Researcher: The target is an HMA2 domain-containing protein from Holdemanella: MSSFTIAHDIPGRMRILYGKNKLSSVQGEVLKKDLYAWPMIESVEVINVTGSVLMLYDKAQKGLLLNKLKDLDI

The starting antibody Fv, numbered sequentially along each chain, is: VH: EVQLQQSGAELVRPGASVKLSCKASGYTSTNVLFHWVKQTPVHGLEWIGAIKLVNGNTVYNQKFKGKATLTADISSTTAYMELRSLTSEDSAVYFCISTGIRDDIFYWGQGTTLTVSS VL: DIVMTQSPSSLAVSAGEKVTLSCKSSQSLKPIDSPDHILAWYQQKPGLSPTLLIYWATTRYSGVPDRFTGSGSGTDFTLTITSVQAEDLAVYYCKQRLYFLTFGGGTKLEIK

Co-folded model of the target and the binder:
Amino acid sequence: MSSFTIAHDIPGRMRILYGKNKLSSVQGEVLKKDLYAWPMIESVEVINVTGSVLMLYDKAQKGLLLNKLKDLDI
Amino acid sequence: EVQLQQSGAELVRPGASVKLSCKASGYTSTNVLFHWVKQTPVHGLEWIGAIKLVNGNTVYNQKFKGKATLTADISSTTAYMELRSLTSEDSAVYFCISTGIRDDIFYWGQGTTLTVSS
Amino acid sequence: DIVMTQSPSSLAVSAGEKVTLSCKSSQSLKPIDSPDHILAWYQQKPGLSPTLLIYWATTRYSGVPDRFTGSGSGTDFTLTITSVQAEDLAVYYCKQRLYFLTFGGGTKLEIK
């Protein structure tokens, strides 16, 4: 089960922290590519050193986004 | 202003395939999602699926998996839908719809009439 | 899947009358972090593509006459047309966007 915490959360803009471990460059790129593939995601920024992920997304689909994040495996 | 232009009416035989197109103009970003919708008197408006222009990633209504294949060309801002193994039940008006990923406003094409007849 | 149910399926009224169209969803259309319900109303005149009337359940799209009013919350939504005009002959659809897209079956409005 993937573990993340929501660091910042306003409609259409969410920042999450994955694990408390640094992501490798490859892990960060894969995560960004996987998230960016989702239809409700407009943009993704990954900061590898903190495992921080910022998403801009269709605010109407926050429920769908959260469901997909629960199943995400890093 | 965003405008969508769909390809012309199609008359095809059962068993054939057809590829419909939808060209968008007026977008300044590739953060565009294209949807396809089928309209018949019996079922009304049915969502077929969507494709993300920037990377070609798709999501389908399960009912249309295997029937419809969505593709897009980022350079021409054009979405395509191929319908395969056509039967008379595929006769319908097909609409493309576009929206910016985070936008509330959906733009509709003029529709393409598909007639599948022996 | 979110099922959208519209009623009535059709009606005919005289010009100038008030009409009320119903749209019900199988699940709440309220997003987690927003007061606004993700429901849109579309008008489709014969032979044309649907055009947007109302989005976010109550927000009138630019250029739409104020005789068109959207209301409702949760799972129950209404489109009201005050003083119906001949040009309002159309089928009216509701649409949700919370989980993919789902449309209601439509309400056909005829003017006597």

Modeller: All structures and binding outcomes here are computed, not measured.

Researcher: Light-chain P31 grazes the target's K59 and A60. Any binding penalty from P to V at position 31?

Modeller: None; it's a predicted bonus, and this mutant becomes the parent. Valine settles against target A60, probably a better nonpolar fit than proline.

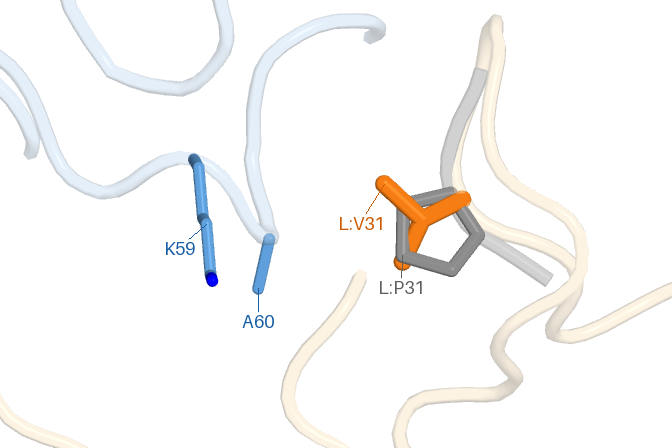
Light-chain P31 to V beside target K59 and A60, with the old side chain gray, the new orange and the target blue. Throughout, dashed lines are the polar contacts of just the one model drawn; a bond that most other predictions lack is treated as absent in the text.

Researcher: Next come L to F at heavy-chain 33, V to I at light-chain 31 and L to F at light-chain 98. The old residues respectively brush target P39, rest on A60, and skim A60, Q61 and L64. Stronger or weaker?

Modeller: Much weaker in the prediction, with no reliable placement on the target. Every side chain grows, so crowding is plausible.

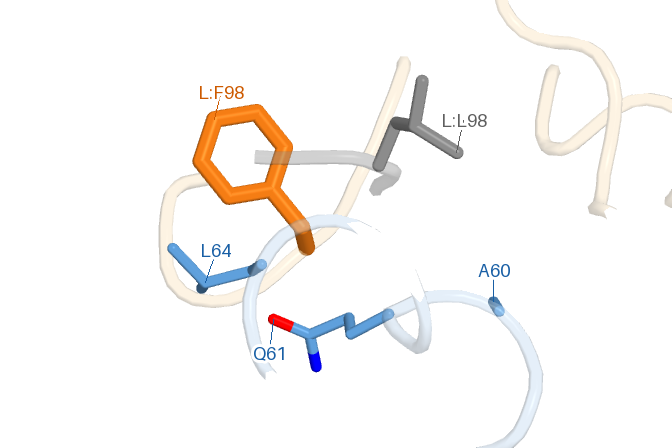
Light-chain L98 to F, overlaid on the parent's pose, near target A60, Q61 and L64.

Researcher: Heavy-chain N31 lies against target E42. Good or bad for binding: N to V there?

Modeller: Bad, as modelled. Valine still touches E42, but a greasy side chain may be a poor neighbour for a carboxylate.

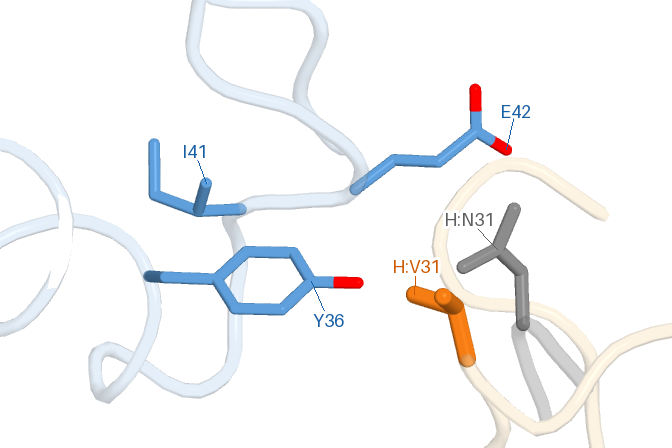
Heavy-chain N31 to V near target Y36, I41 and E42.

Researcher: Take light-chain S to D at 34, I to V at 38, L to A at 98 and F to Y at 100. S34 has no lasting contact, I38 meets target A60, L98 skims the surface, and F100 brushes target Q61. Any penalty?

Modeller: None; predicted binding improves, making this the parent. D34 forms a salt bridge with target K59, as does the unedited light-chain D36. Y100 reaches target L64, V38 keeps A60, and A98 still only skims, while light-chain V31 loosens from A60. Surrounding the lysine with acids plausibly helps, though no edit is tested alone.

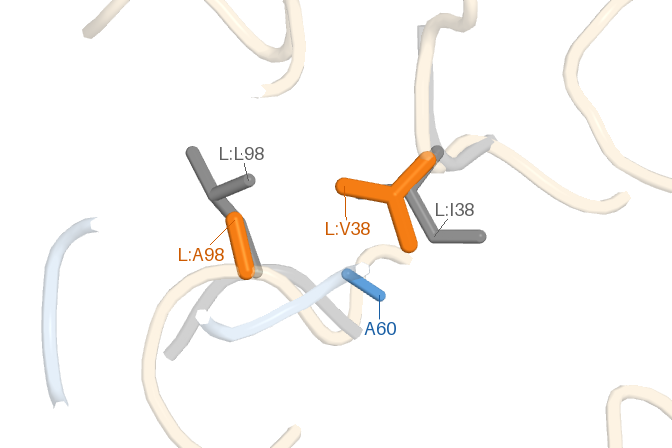
Light-chain L98 to A and I38 to V beside target A60.

Researcher: Now N to G at heavy-chain 31, D to E at light-chain 34 and Y to V at light-chain 100, where the parent touches target E42, K59 and L64 respectively. Stronger or weaker?

Modeller: Far weaker, by prediction. Glycine loses E42, glutamate leaves K59 for target P11, and valine trades L64 for a backbone hydrogen bond to target Q61. Keeping the charge need not keep a salt bridge; length seems to matter too.

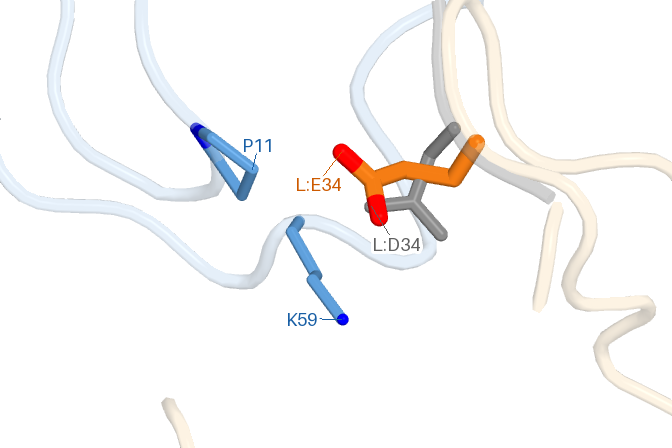
Light-chain D34 to E with target P11 and K59.

Researcher: Consider L to N at heavy-chain 33, which rests on target P39, plus light-chain V to S at 31, D to H at 34 and Y to K at 99. Those grip or graze target K59 and A60, K59, and L64 respectively. Good or bad?

Modeller: Very bad for computed binding. N33 hydrogen-bonds to P39's backbone, but S31 loses contact, K99 hardly reaches L64, and both salt bridges to K59 vanish. Losing charge pairing and nonpolar contact together probably outweighs the new bond.

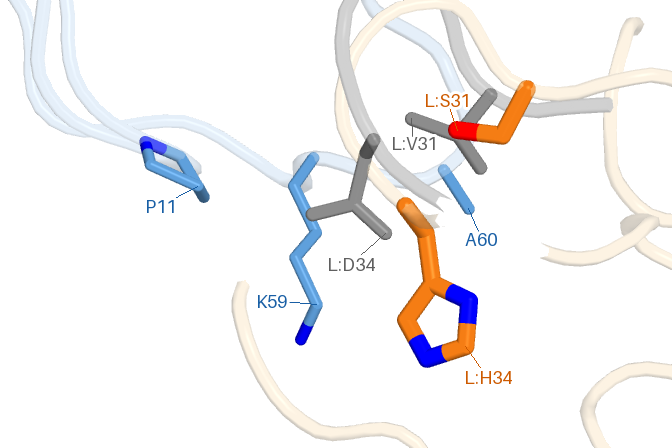
Light-chain D34 to H and V31 to S near target P11, K59 and A60.

Researcher: Heavy-chain V54 touches target Y36. Heavy-chain R102 pairs with target E42, lies along L56 and hydrogen-bonds to Y57's backbone. Light-chain I32 covers target K62 and G63, and light-chain Y99 meets L64. Any penalty from V to P at 54, R to Y at 102, I to N at 32 and Y to F at 99?

Modeller: Yes, a large predicted penalty, and no trustworthy complex emerges. Tyrosine cannot replace arginine's salt bridge, which makes that edit one suspect.

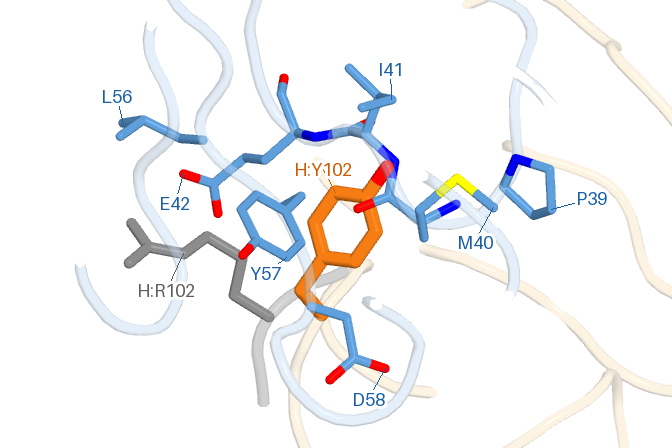
Heavy-chain R102 to Y, overlaid on the parent's pose, near target E42, L56 and Y57.

Researcher: What about R to F at heavy-chain 102, with light-chain V to I at 31, D to W at 34 and Y to I at 99? The parent uses these around target E42, A60, K59 and L64 respectively. Stronger or weaker?

Modeller: Predicted to be much weaker, with the pose uncertain. Aromatics replace two salt-bridging residues, likely leaving the target's charges without those partners.

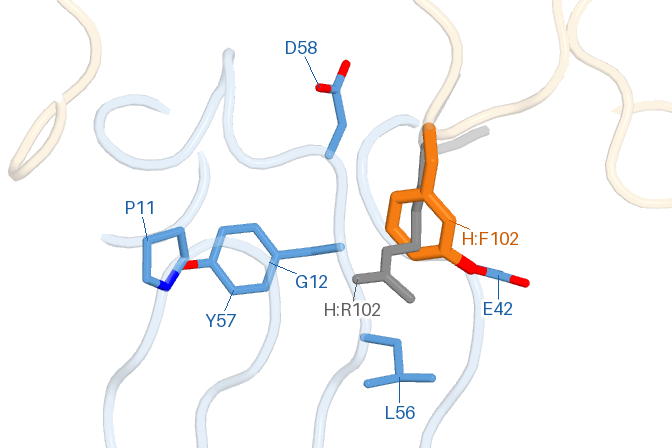
Heavy-chain R102 to F near target E42, L56 and Y57.

Researcher: Heavy-chain D104 makes no persistent target contact. Good or bad: D to Q there?

Modeller: Bad, the prediction says. Glutamine makes none either, yet light-chain R97 slips off target A60. The aspartate may help organise the loops; direct contacts don't explain it.

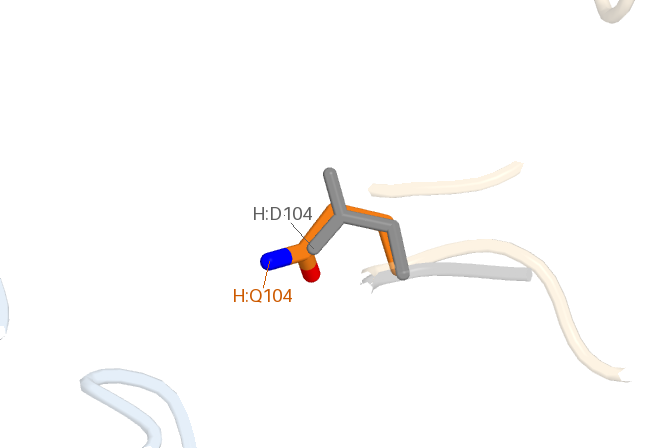
Heavy-chain D104 to Q, with no target residue close enough to draw.

Researcher: Heavy-chain L33 rests on target P39, heavy-chain K52 hydrogen-bonds to the backbone of target Y36, W38 and I41, and light-chain R97 pairs with target D58. Any penalty from L to I at 33, K to D at 52 and R to L at 97?

Modeller: Yes, a severe one in the model, with no dependable pose. Aspartate cannot donate to backbone carbonyls as lysine does, and leucine cannot pair with D58; either loss could matter.

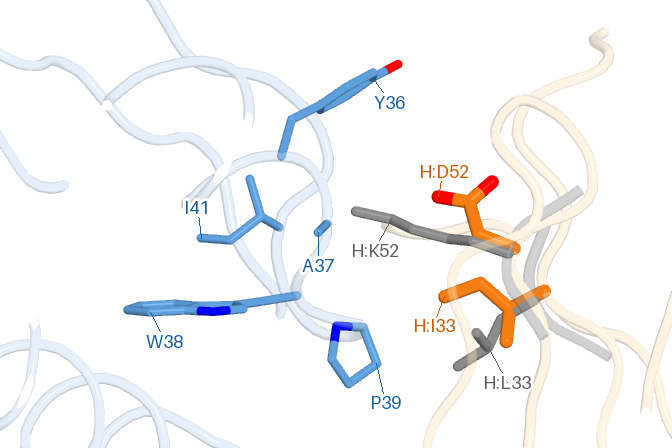
Heavy-chain K52 to D and L33 to I, overlaid on the parent's pose, near target Y36, W38, P39 and I41.

Researcher: Next, V to L at heavy-chain 59, which grazes target P39. With it come light-chain D to N at 34 and D to E at 36, both partners of target K59, and Y to F at 100, against target L64. Stronger or weaker?

Modeller: Far weaker, as computed. L59 sits closer on P39 and E36 keeps its salt bridge, but N34 loses K59 and F100 loses L64. Heavy-chain N55 also drops its hydrogen bond to target Y36. These losses presumably dominate.

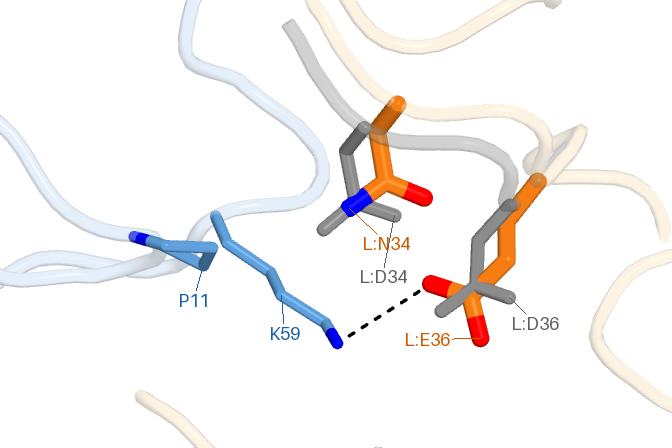
Light-chain D34 to N and D36 to E with target P11 and K59.

Researcher: Light-chain Y100 leans on target L64. Good or bad: Y to K alone?

Modeller: Very bad for predicted binding. Lysine finds no stable contact, and heavy-chain L33 comes away from target P39. Valine and phenylalanine also miss L64, suggesting that tyrosine's particular reach matters.

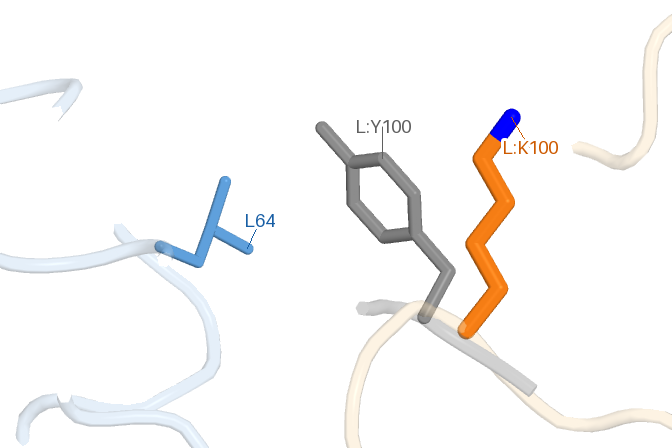
Light-chain Y100 to K beside target L64.

Researcher: Take heavy-chain N to H at 31 and K to M at 52, with light-chain I to Q at 32. The old residues meet target E42, the backbone around W38, and K62 and G63, respectively. Any penalty?

Modeller: Yes, a large modelled penalty, leaving the binding position unresolved. Methionine approximates lysine's length without its hydrogen-bonding tip, a plausible cause, though the other edits could contribute.

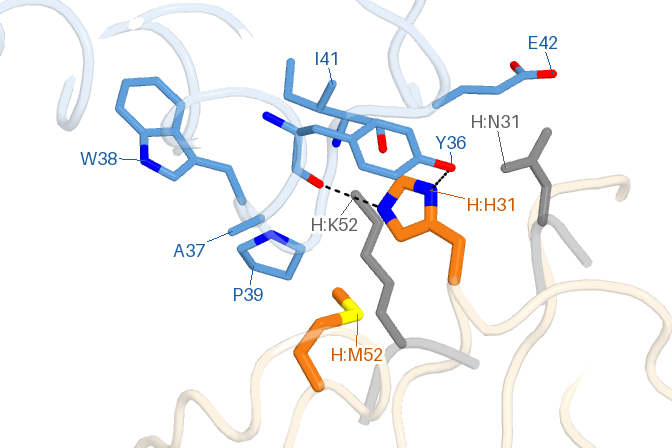
Heavy-chain K52 to M and N31 to H near target Y36, W38, I41 and E42.

Researcher: Heavy-chain N31 still borders target E42. With N to S there, stronger or weaker?

Modeller: Neither; predicted binding is about equal, so the parent stays. Serine only brushes E42. Since valine touches it and fares worse, modest size and polarity may count for more than contact.

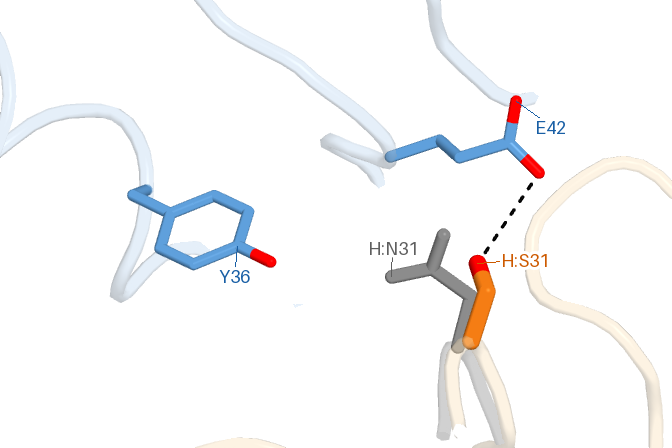
Heavy-chain N31 to S near target Y36 and E42.

Researcher: Now N to A at heavy-chain 57, which touches target A37; H to N at light-chain 37, which has no regular contact; and Y to W at light-chain 99, against target L64. Good or bad?

Modeller: Good, by prediction, and it becomes the parent. A57 keeps A37, N37 stays clear, and W99 spreads across G63, L64 and N67 on a target helix. The broader ring is the likeliest contributor, but isn't isolated.

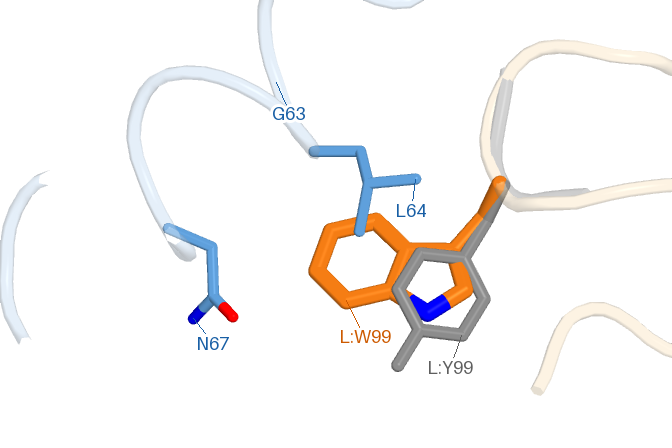
Light-chain Y99 to W against target G63, L64 and N67.

Researcher: Which design is best overall?

Modeller: That one, predicted to bind far better than the start, with a confidently modelled interface. It carries heavy-chain A57 and light-chain V31, D34, N37, V38, A98, W99 and Y100: VH: EVQLQQSGAELVRPGASVKLSCKASGYTSTNVLFHWVKQTPVHGLEWIGAIKLVNGATVYNQKFKGKATLTADISSTTAYMELRSLTSEDSAVYFCISTGIRDDIFYWGQGTTLTVSS VL: DIVMTQSPSSLAVSAGEKVTLSCKSSQSLKVIDDPDNVLAWYQQKPGLSPTLLIYWATTRYSGVPDRFTGSGSGTDFTLTITSVQAEDLAVYYCKQRAWYLTFGGGTKLEIK

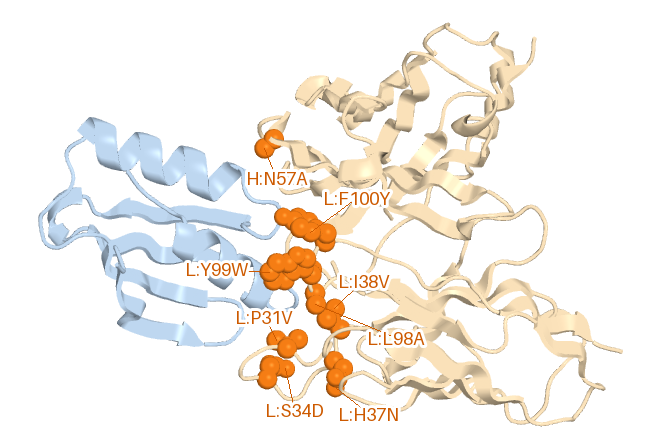
The final complex, with the target pale blue, the binder pale orange and side chains that differ from the start as orange spheres.

Researcher: What does this target want from a binder?

Modeller: The predictions favor matched charges: heavy-chain R102 for target E42, light-chain R97 for target D58, and light-chain aspartates at 34 and 36 for target K59 and at 33 for K62. The backbone at target Y36, W38 and I41 suits a donor like heavy-chain K52. Light-chain W99 and Y100 supply aromatic cover for target L64, while compact nonpolar residues, heavy-chain L33 and light-chain V38, suit P39 and A60.

The clearest things to avoid, from single edits, are lysine at light-chain 100, valine at heavy-chain 31 and glutamine at heavy-chain 104. Replacing heavy-chain K52 or R102, or light-chain D34 or R97, also looks risky, though that evidence comes only from combined edits.